# Fitting a nanobody to a helical patch on a family 57 glycoside hydrolase

How does a binder grip a surface where charged and nonpolar groups lie side by side? The target is a bacterial glycoside hydrolase family 57 N-terminal domain-containing protein, and its largely helical site mixes arginine, aspartate, histidine and glutamine with tryptophan, proline and alanine. Covering nonpolar groups is generally favorable, but polar groups buried along with them need partners to replace the water they lose.

Target sequence: MSAPLPAKAEEPASARLYGYTFFHLNLCFSSIEEEQRAQVIARCYWPMLALASEHGIPLGIEASGYTLEEIEKRDPAWIAQMRHLIGLGLVEFIGSGYAQLIGPLVPARVTQANLLHGAQVYQRLIGTQPTLALINEQAYSAGLIPLYREAGYRAVLMDWDN

Starting nanobody (VHH): EVKLVESGGGLVQPGGSLRLSCAASGSSRIIYIFGWYRQTPGKQRDLVADINKDGSTLYGDSVKGRFTISRDNTKNTVYLQMNSLKPEDTAVYYCYGAEIGKAAYWGQGTQVTVSS

All structures and binding effects here are computed estimates, and only experiments could confirm them. Numbering is sequential along each chain and follows no antibody scheme.

At the start, all three binding loops take part. In CDR1, Tyr32 rests against target Trp46 and Gln81, and Ile33 against target Ala77 and Ala80. In CDR2, Asp50 forms a salt bridge with target Arg83, which also meets binder Leu58 and framework Tyr37. Asp50 and Ser56 hydrogen-bond to target His84, and Asn52 to target Gln81. In CDR3, Ala98, Ile100 and the Gly101 backbone meet target Ala77, Trp46 and Asp75, respectively.

Each round makes changes to the parent, the best design so far, and is compared with it.

## Round 1: S56G and I100R

What happens when Ser56 in CDR2 becomes glycine and Ile100 in CDR3 becomes arginine?

Result: The variant is a better predicted binder and becomes the parent. Gly56 gives up serine's hydrogen bonds to target His84, and binder Asp50 loses its salt bridge to target Arg83. Arg100 lies against target Trp46 as isoleucine did. Arginine can interact favorably with an aromatic ring, which may offset the losses, but neither change is tested alone.

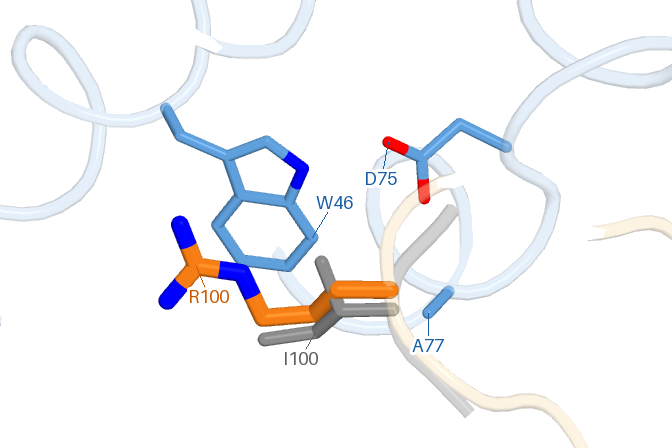
I100R beside target Trp46, Asp75 and Ala77, with the old side chain in gray, the new one in orange and target residues in blue. These views use one predicted model apiece and draw its polar contacts as dashes; the text follows the consensus of the predictions, so the two can differ.

## Round 2: N52S and R100K

How does the design fare with serine at CDR2 position 52 and lysine at position 100?

Result: It is a poorer predicted binder, so the parent stays. Asn52 hydrogen-bonds to target Gln81, whereas the shorter serine hardly reaches it, and binder Asp50 loses its hydrogen bond to target His84. Lys100 keeps the positive charge and the contact with target Trp46 but lacks arginine's flat end group. Either change could be responsible.

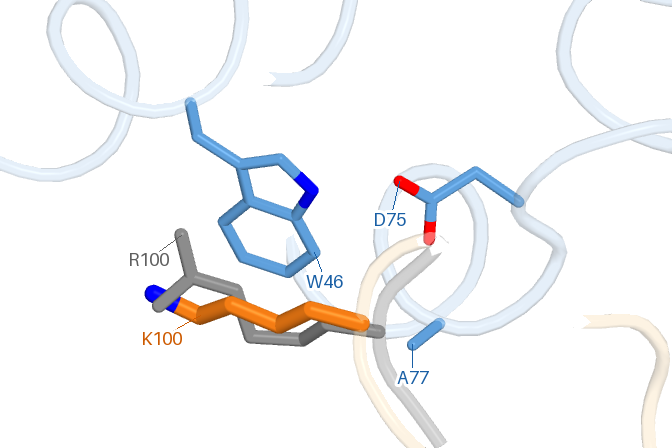
R100K with target Trp46, Asp75 and Ala77.

## Round 3: A103L

What does leucine do in place of Ala103 in CDR3?

Result: A103L gives a poorer predicted binder and is dropped. Alanine only brushes target Lys73, Arg74 and Pro76, and leucine merely brushes Lys73 and Pro76, although binder Asp50 gains contact with target His84. The extra nonpolar bulk seems to find little to cover on this charged edge.

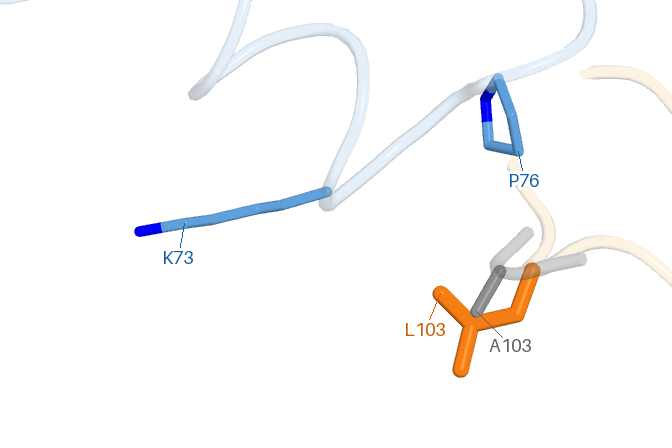
A103L near target Lys73 and Pro76.

## Round 4: D50L

What follows when Asp50 in CDR2 becomes leucine, similar in shape but uncharged?

Result: This is a far poorer predicted binder, and Asp50 stays. In the parent, aspartate hydrogen-bonds to target His84, while the variant has no reliably modelled position on the target. Leucine's side chain cannot hydrogen-bond, which suggests that this spot needs a polar partner.

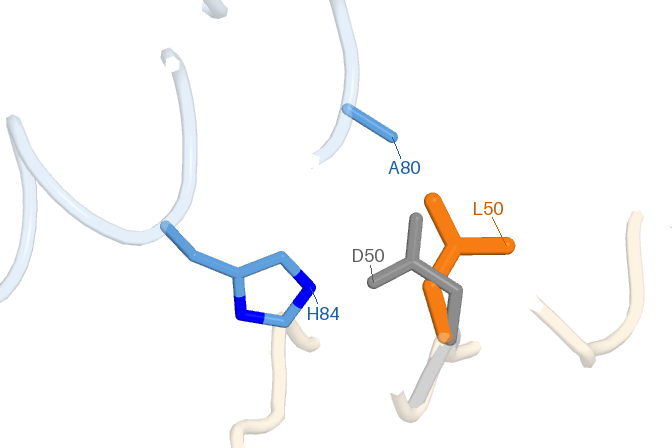
D50L laid onto the parent's pose, with target Ala80 and His84.

## Round 5: N52E

How does position 52 respond to glutamate?

Result: N52E makes a far poorer predicted binder and is set aside. The parent's asparagine hydrogen-bonds to target Gln81, but the new complex is too uncertain to assign contacts. Glutamate is longer and charged, and burying that charge near binder Asp50 may be costly.

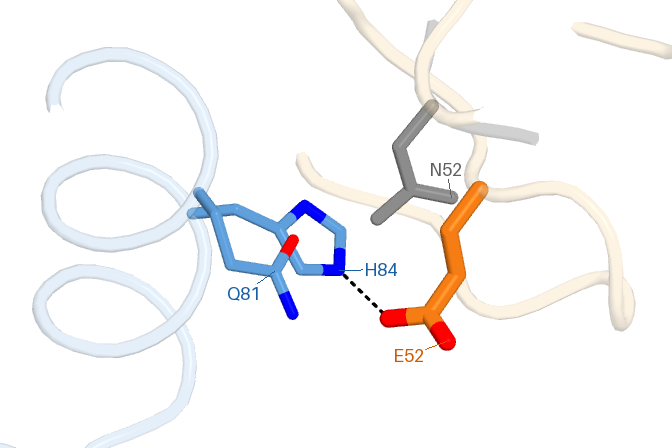
N52E with target Gln81 and His84.

## Round 6: Y32K

What is the effect of exchanging Tyr32 in CDR1 for lysine?

Result: The lysine variant is a far poorer predicted binder, so tyrosine remains. Its ring lies against target Trp46, Ala77 and Gln81, and without it no dependable binding arrangement emerges. A flexible, charged chain is probably a poor substitute for that broad aromatic surface.

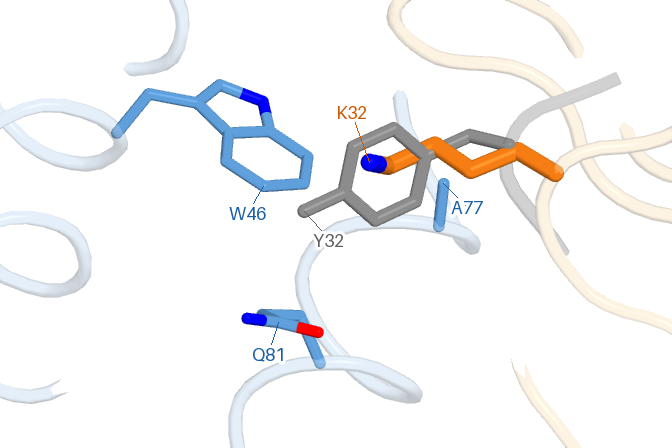
Y32K among target Trp46, Ala77 and Gln81.

## Round 7: A104V

What comes of enlarging Ala104 in CDR3 to valine?

Result: The change yields a poorer predicted binder and is not kept. Alanine grazes target Pro76, and valine settles more fully against it. The contacts do not explain the decline, but they show that closer packing need not improve a design.

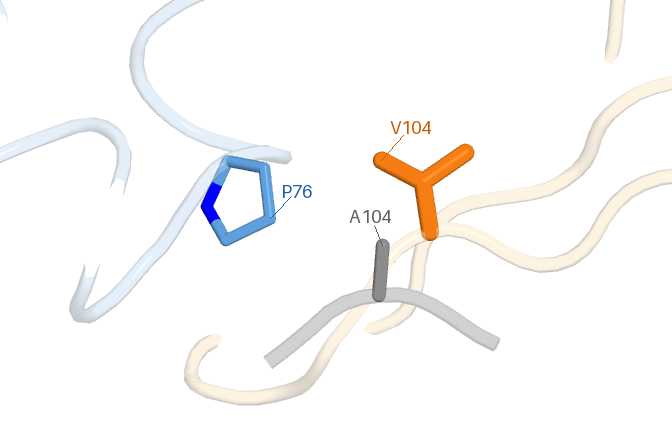
A104V next to target Pro76.

## Round 8: I33V, L58A and K102H

What happens with valine at 33 in CDR1, alanine at 58 in CDR2 and histidine at 102 in CDR3?

Result: Together they make a better predicted binder, and all three pass into the new parent. Val33 still covers target Ala77 and Ala80. Ala58 keeps contact with target Arg83 but leaves His84, and His102 preserves a backbone-to-backbone hydrogen bond with target Arg74.

Elsewhere, binder Asp50 trades its hydrogen bond to target His84 for a renewed salt bridge with Arg83. The binder's Thr57 backbone now bonds to target His84, framework Gln44 meets target Arg124, and binder Tyr32 loses its packing against target Gln81. Smaller side chains may let the surfaces settle differently, though no single change can take the credit.

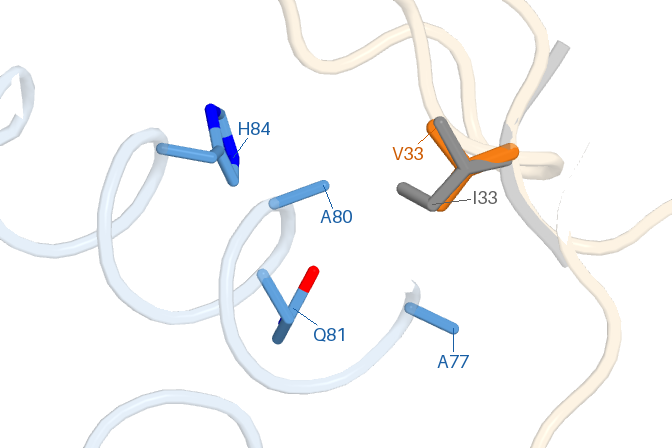
I33V with target Ala77, Ala80, Gln81 and His84.

## Round 9: D50G

What if glycine replaces Asp50, removing the side chain?

Result: A far poorer predicted binder results, and the parent stands. Glycine cannot make aspartate's salt bridge to target Arg83, and the variant cannot be placed with confidence. Since leucine also fares badly here, the carboxylate itself probably matters.

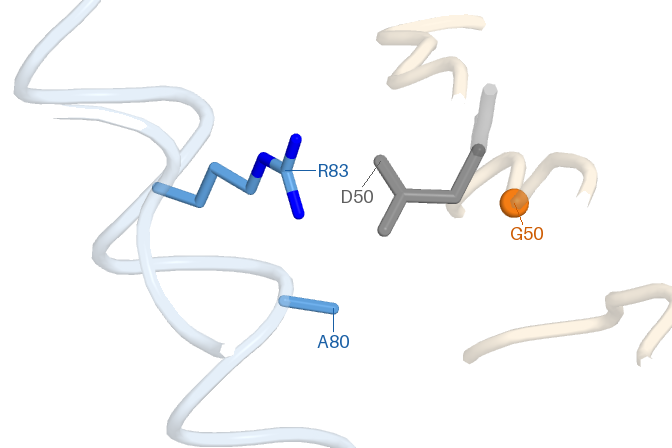
D50G near target Ala80 and Arg83.

## Round 10: A58I and R100Y

How do isoleucine at 58 and tyrosine at 100 work together?

Result: The pair gives a far poorer predicted binder and is discarded. In the parent, Ala58 meets target Arg83 and Arg100 meets target Trp46, while the variant's contacts are uncertain. Branched isoleucine or the rigid tyrosine ring might fit badly, but their effects cannot be separated.

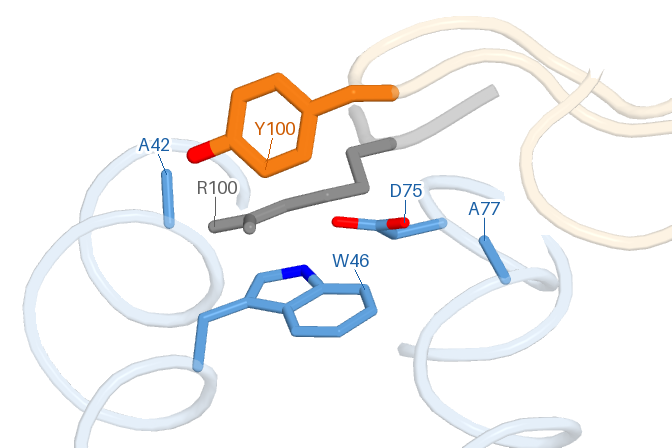
R100Y laid onto the parent's pose, with target Ala42, Trp46, Asp75 and Ala77.

## Round 11: V33P, Y96T and R100H

What follows from proline at 33 in CDR1, with threonine at 96 and histidine at 100 in CDR3?

Result: This variant is a far poorer predicted binder, and none of its changes is kept. The parent uses Val33 against target Ala77 and Ala80, Tyr96 to hydrogen-bond to target Arg83, and Arg100 against target Trp46. No trustworthy complex emerges for the variant. Proline may distort the backbone and threonine lacks tyrosine's reach, but any of the three could contribute.

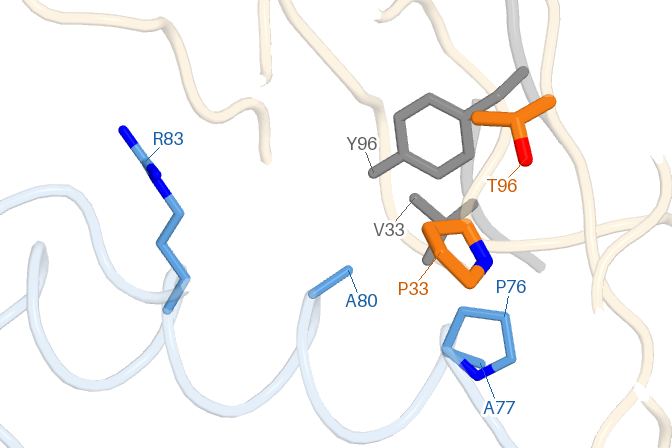
V33P and Y96T with target Pro76, Ala77, Ala80 and Arg83.

## Round 12: R100I, H102K and A103S

What happens when CDR3 returns to Ile100 and Lys102 and takes serine at 103?

Result: It is a comparable predicted binder, and the parent is retained. Ile100 still rests on target Trp46, Lys102 keeps the backbone bond to target Arg74, and Ser103 skims target Lys73, Arg74 and Pro76 as alanine does. Arginine at 100 is therefore dispensable in this combination.

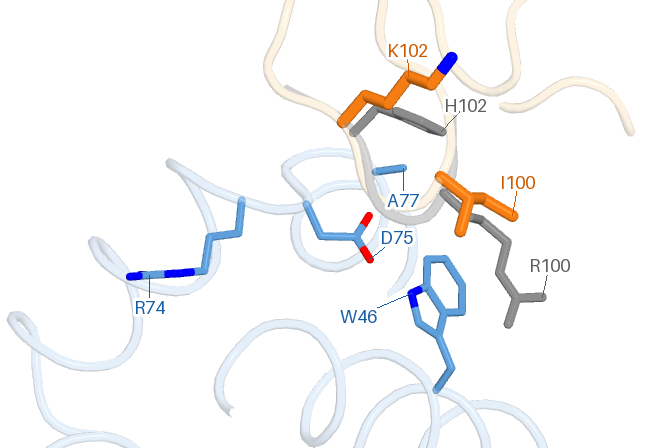
R100I and H102K with target Trp46, Arg74, Asp75 and Ala77.

## Round 13: A98L

How does leucine compare with alanine at CDR3 position 98?

Result: Leucine makes a far poorer predicted binder, so Ala98 stays. Its methyl group sits against target Pro76 and Ala77, whereas the variant finds no well-defined fit. There is probably too little room for a larger side chain.

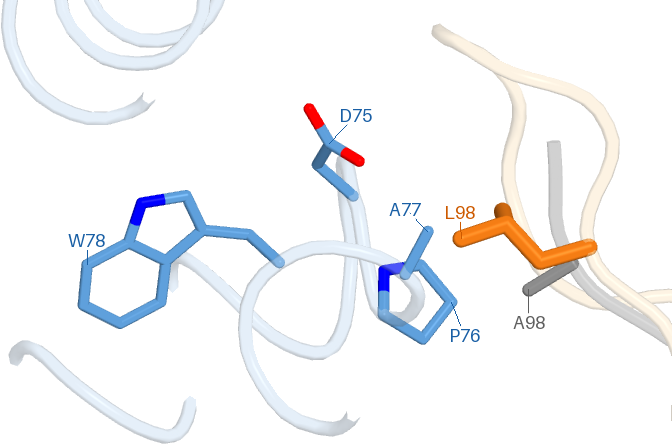
A98L laid onto the parent's pose, with target Asp75, Pro76, Ala77 and Trp78.

## Round 14: Y32G, T57R and A98V

What do glycine at 32, arginine at 57 and valine at 98, one in each loop, do together?

Result: They produce a far poorer predicted binder and are dropped. In the parent, Tyr32 covers target Trp46 and Ala77, the Thr57 backbone bonds to target His84, and Ala98 meets target Pro76 and Ala77. The variant's placement is unreliable. Losing the ring at 32 and crowding 98 would echo rounds 6 and 13, although Arg57 may also play a part.

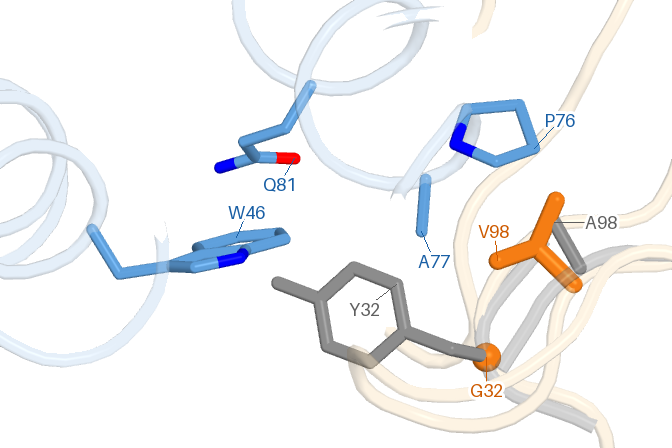
A98V and Y32G laid onto the parent's pose, with target Trp46, Pro76, Ala77 and Gln81.

## Round 15: A58Q

What does glutamine do in place of Ala58 in CDR2?

Result: A58Q is a far poorer predicted binder, and alanine stays. Alanine contacts target Arg83, and glutamine reaches His84 as well. However, the hydrogen bonds from binder Thr57 to target His84 and from binder Tyr96 to target Arg83 disappear. Earlier parents accommodate leucine here, so size alone is an unlikely cause; the polar amide may disturb the neighboring bonds.

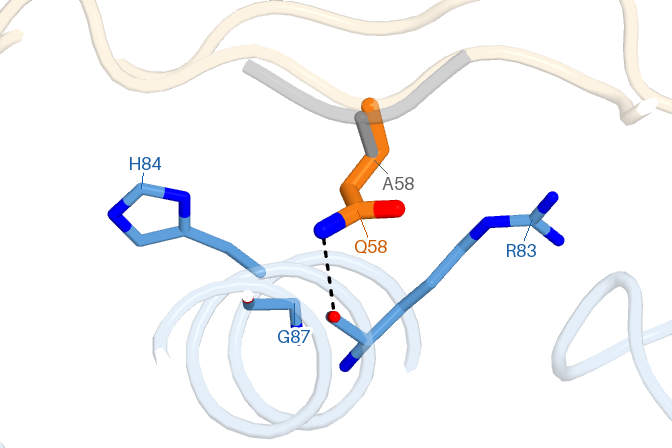
A58Q with target Arg83, His84 and Gly87.

## Round 16: R100P and A103P

How does CDR3 respond to prolines at 100 and 103?

Result: The design is a poorer predicted binder, leaving the parent in place. Pro100 keeps the contact with target Trp46 and adds Ala77, while Pro103, like alanine, only grazes target Lys73, Arg74 and Pro76. These contacts do not account for the loss, which may come from proline's restriction of the backbone.

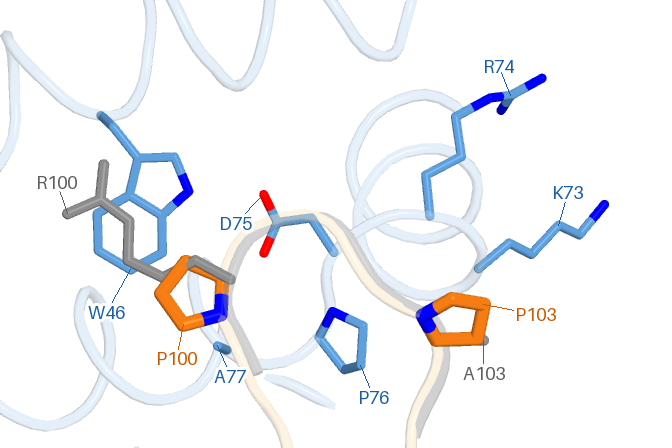
R100P and A103P with target Trp46, Lys73, Arg74, Asp75, Pro76 and Ala77.

## Round 17: R100I and A103S

What happens with isoleucine at 100 and serine at 103 when binder His102 is left in place?

Result: This combination is a far poorer predicted binder and is not carried forward. Ile100 still meets target Trp46, but position 103 moves from target Lys73, Arg74 and Pro76 to light contact with Ala38 and Ala42. Binder His102 loses its backbone bond to target Arg74.

The round 12 variant differs only in having Lys102, so lysine appears to help preserve the arrangement in this setting. Histidine serves well in the parent, which suggests that these loop positions depend on one another.

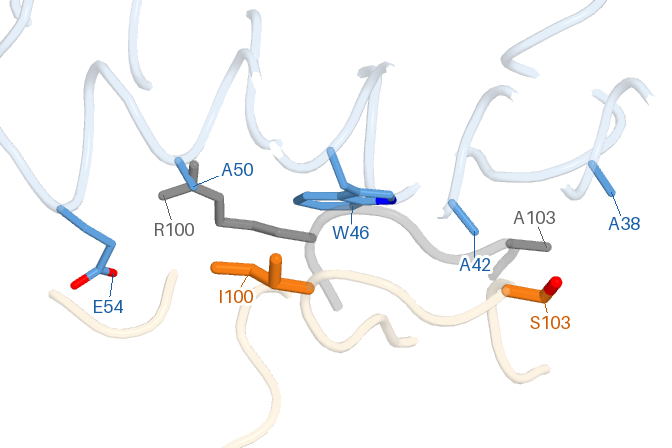
R100I and A103S, with the parent laid onto the new pose, near target Ala38, Ala42, Trp46, Ala50 and Glu54.

## Round 18: N52L

How does CDR2 position 52 respond to leucine?

Result: N52L gives a better predicted binder and is kept. Asparagine's hydrogen bond to target Gln81 gives way to leucine packing against target Ala80, Gln81 and His84. Binder Tyr32 now hydrogen-bonds to that glutamine, while binder Ala98 loses contact with target Ala77. Leucine probably helps by covering more of the helix without glutamate's charge, while target Gln81 still has a polar partner.

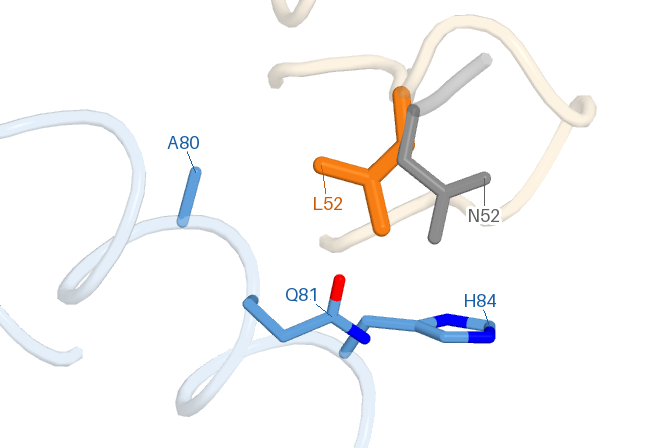
N52L with target Ala80, Gln81 and His84.

## The final design: I33V, N52L, S56G, L58A, I100R and K102H

The best design overall combines the changes from rounds 1, 8 and 18. It is a far better predicted binder than the starting nanobody, and its interface is modelled with confidence.

Final sequence: EVKLVESGGGLVQPGGSLRLSCAASGSSRIIYVFGWYRQTPGKQRDLVADILKDGGTAYGDSVKGRFTISRDNTKNTVYLQMNSLKPEDTAVYYCYGAERGHAAYWGQGTQVTVSS

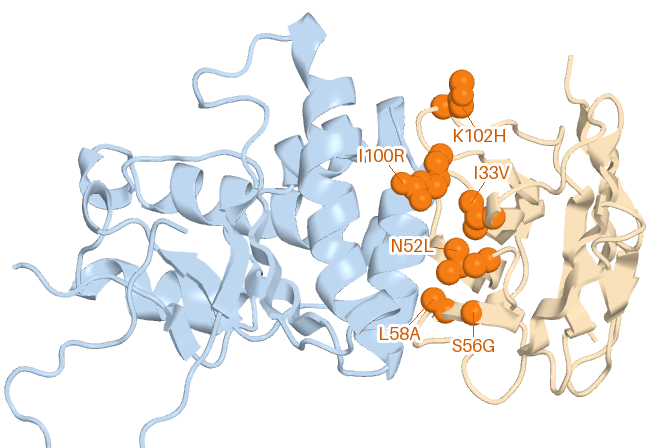
The whole final complex, with the target in pale blue, the binder in pale orange and side chains that differ from the start as orange spheres.

## What this target wants from a binder

The predictions favor closely fitted nonpolar cover along the target's helices. On the binder, that means aromatic Tyr32 against target Trp46 and Ala77, compact Val33 over target Ala77 and Ala80, Leu52 across target Ala80, Gln81 and His84, and small Ala98 beside target Pro76. Binder position 100 also covers target Trp46, with arginine or, given suitable neighbors, isoleucine.

They also favor partners for the polar groups. Target Arg83 takes a salt bridge from binder Asp50 and hydrogen bonds from Tyr37 and Tyr96, with nonpolar Leu47 and Ala58 alongside. The binder's backbone at 57, 101 and 102 bonds to target His84, Asp75 and Arg74, respectively.

The changes to avoid, on these predictions, are removing the carboxylate at 50 or the ring at 32, placing glutamate at 52 or glutamine at 58, and adding nonpolar bulk at 98, 103 or 104. Changes at 100, 102 and 103 are best judged together, because the predicted effect of one can depend on the others.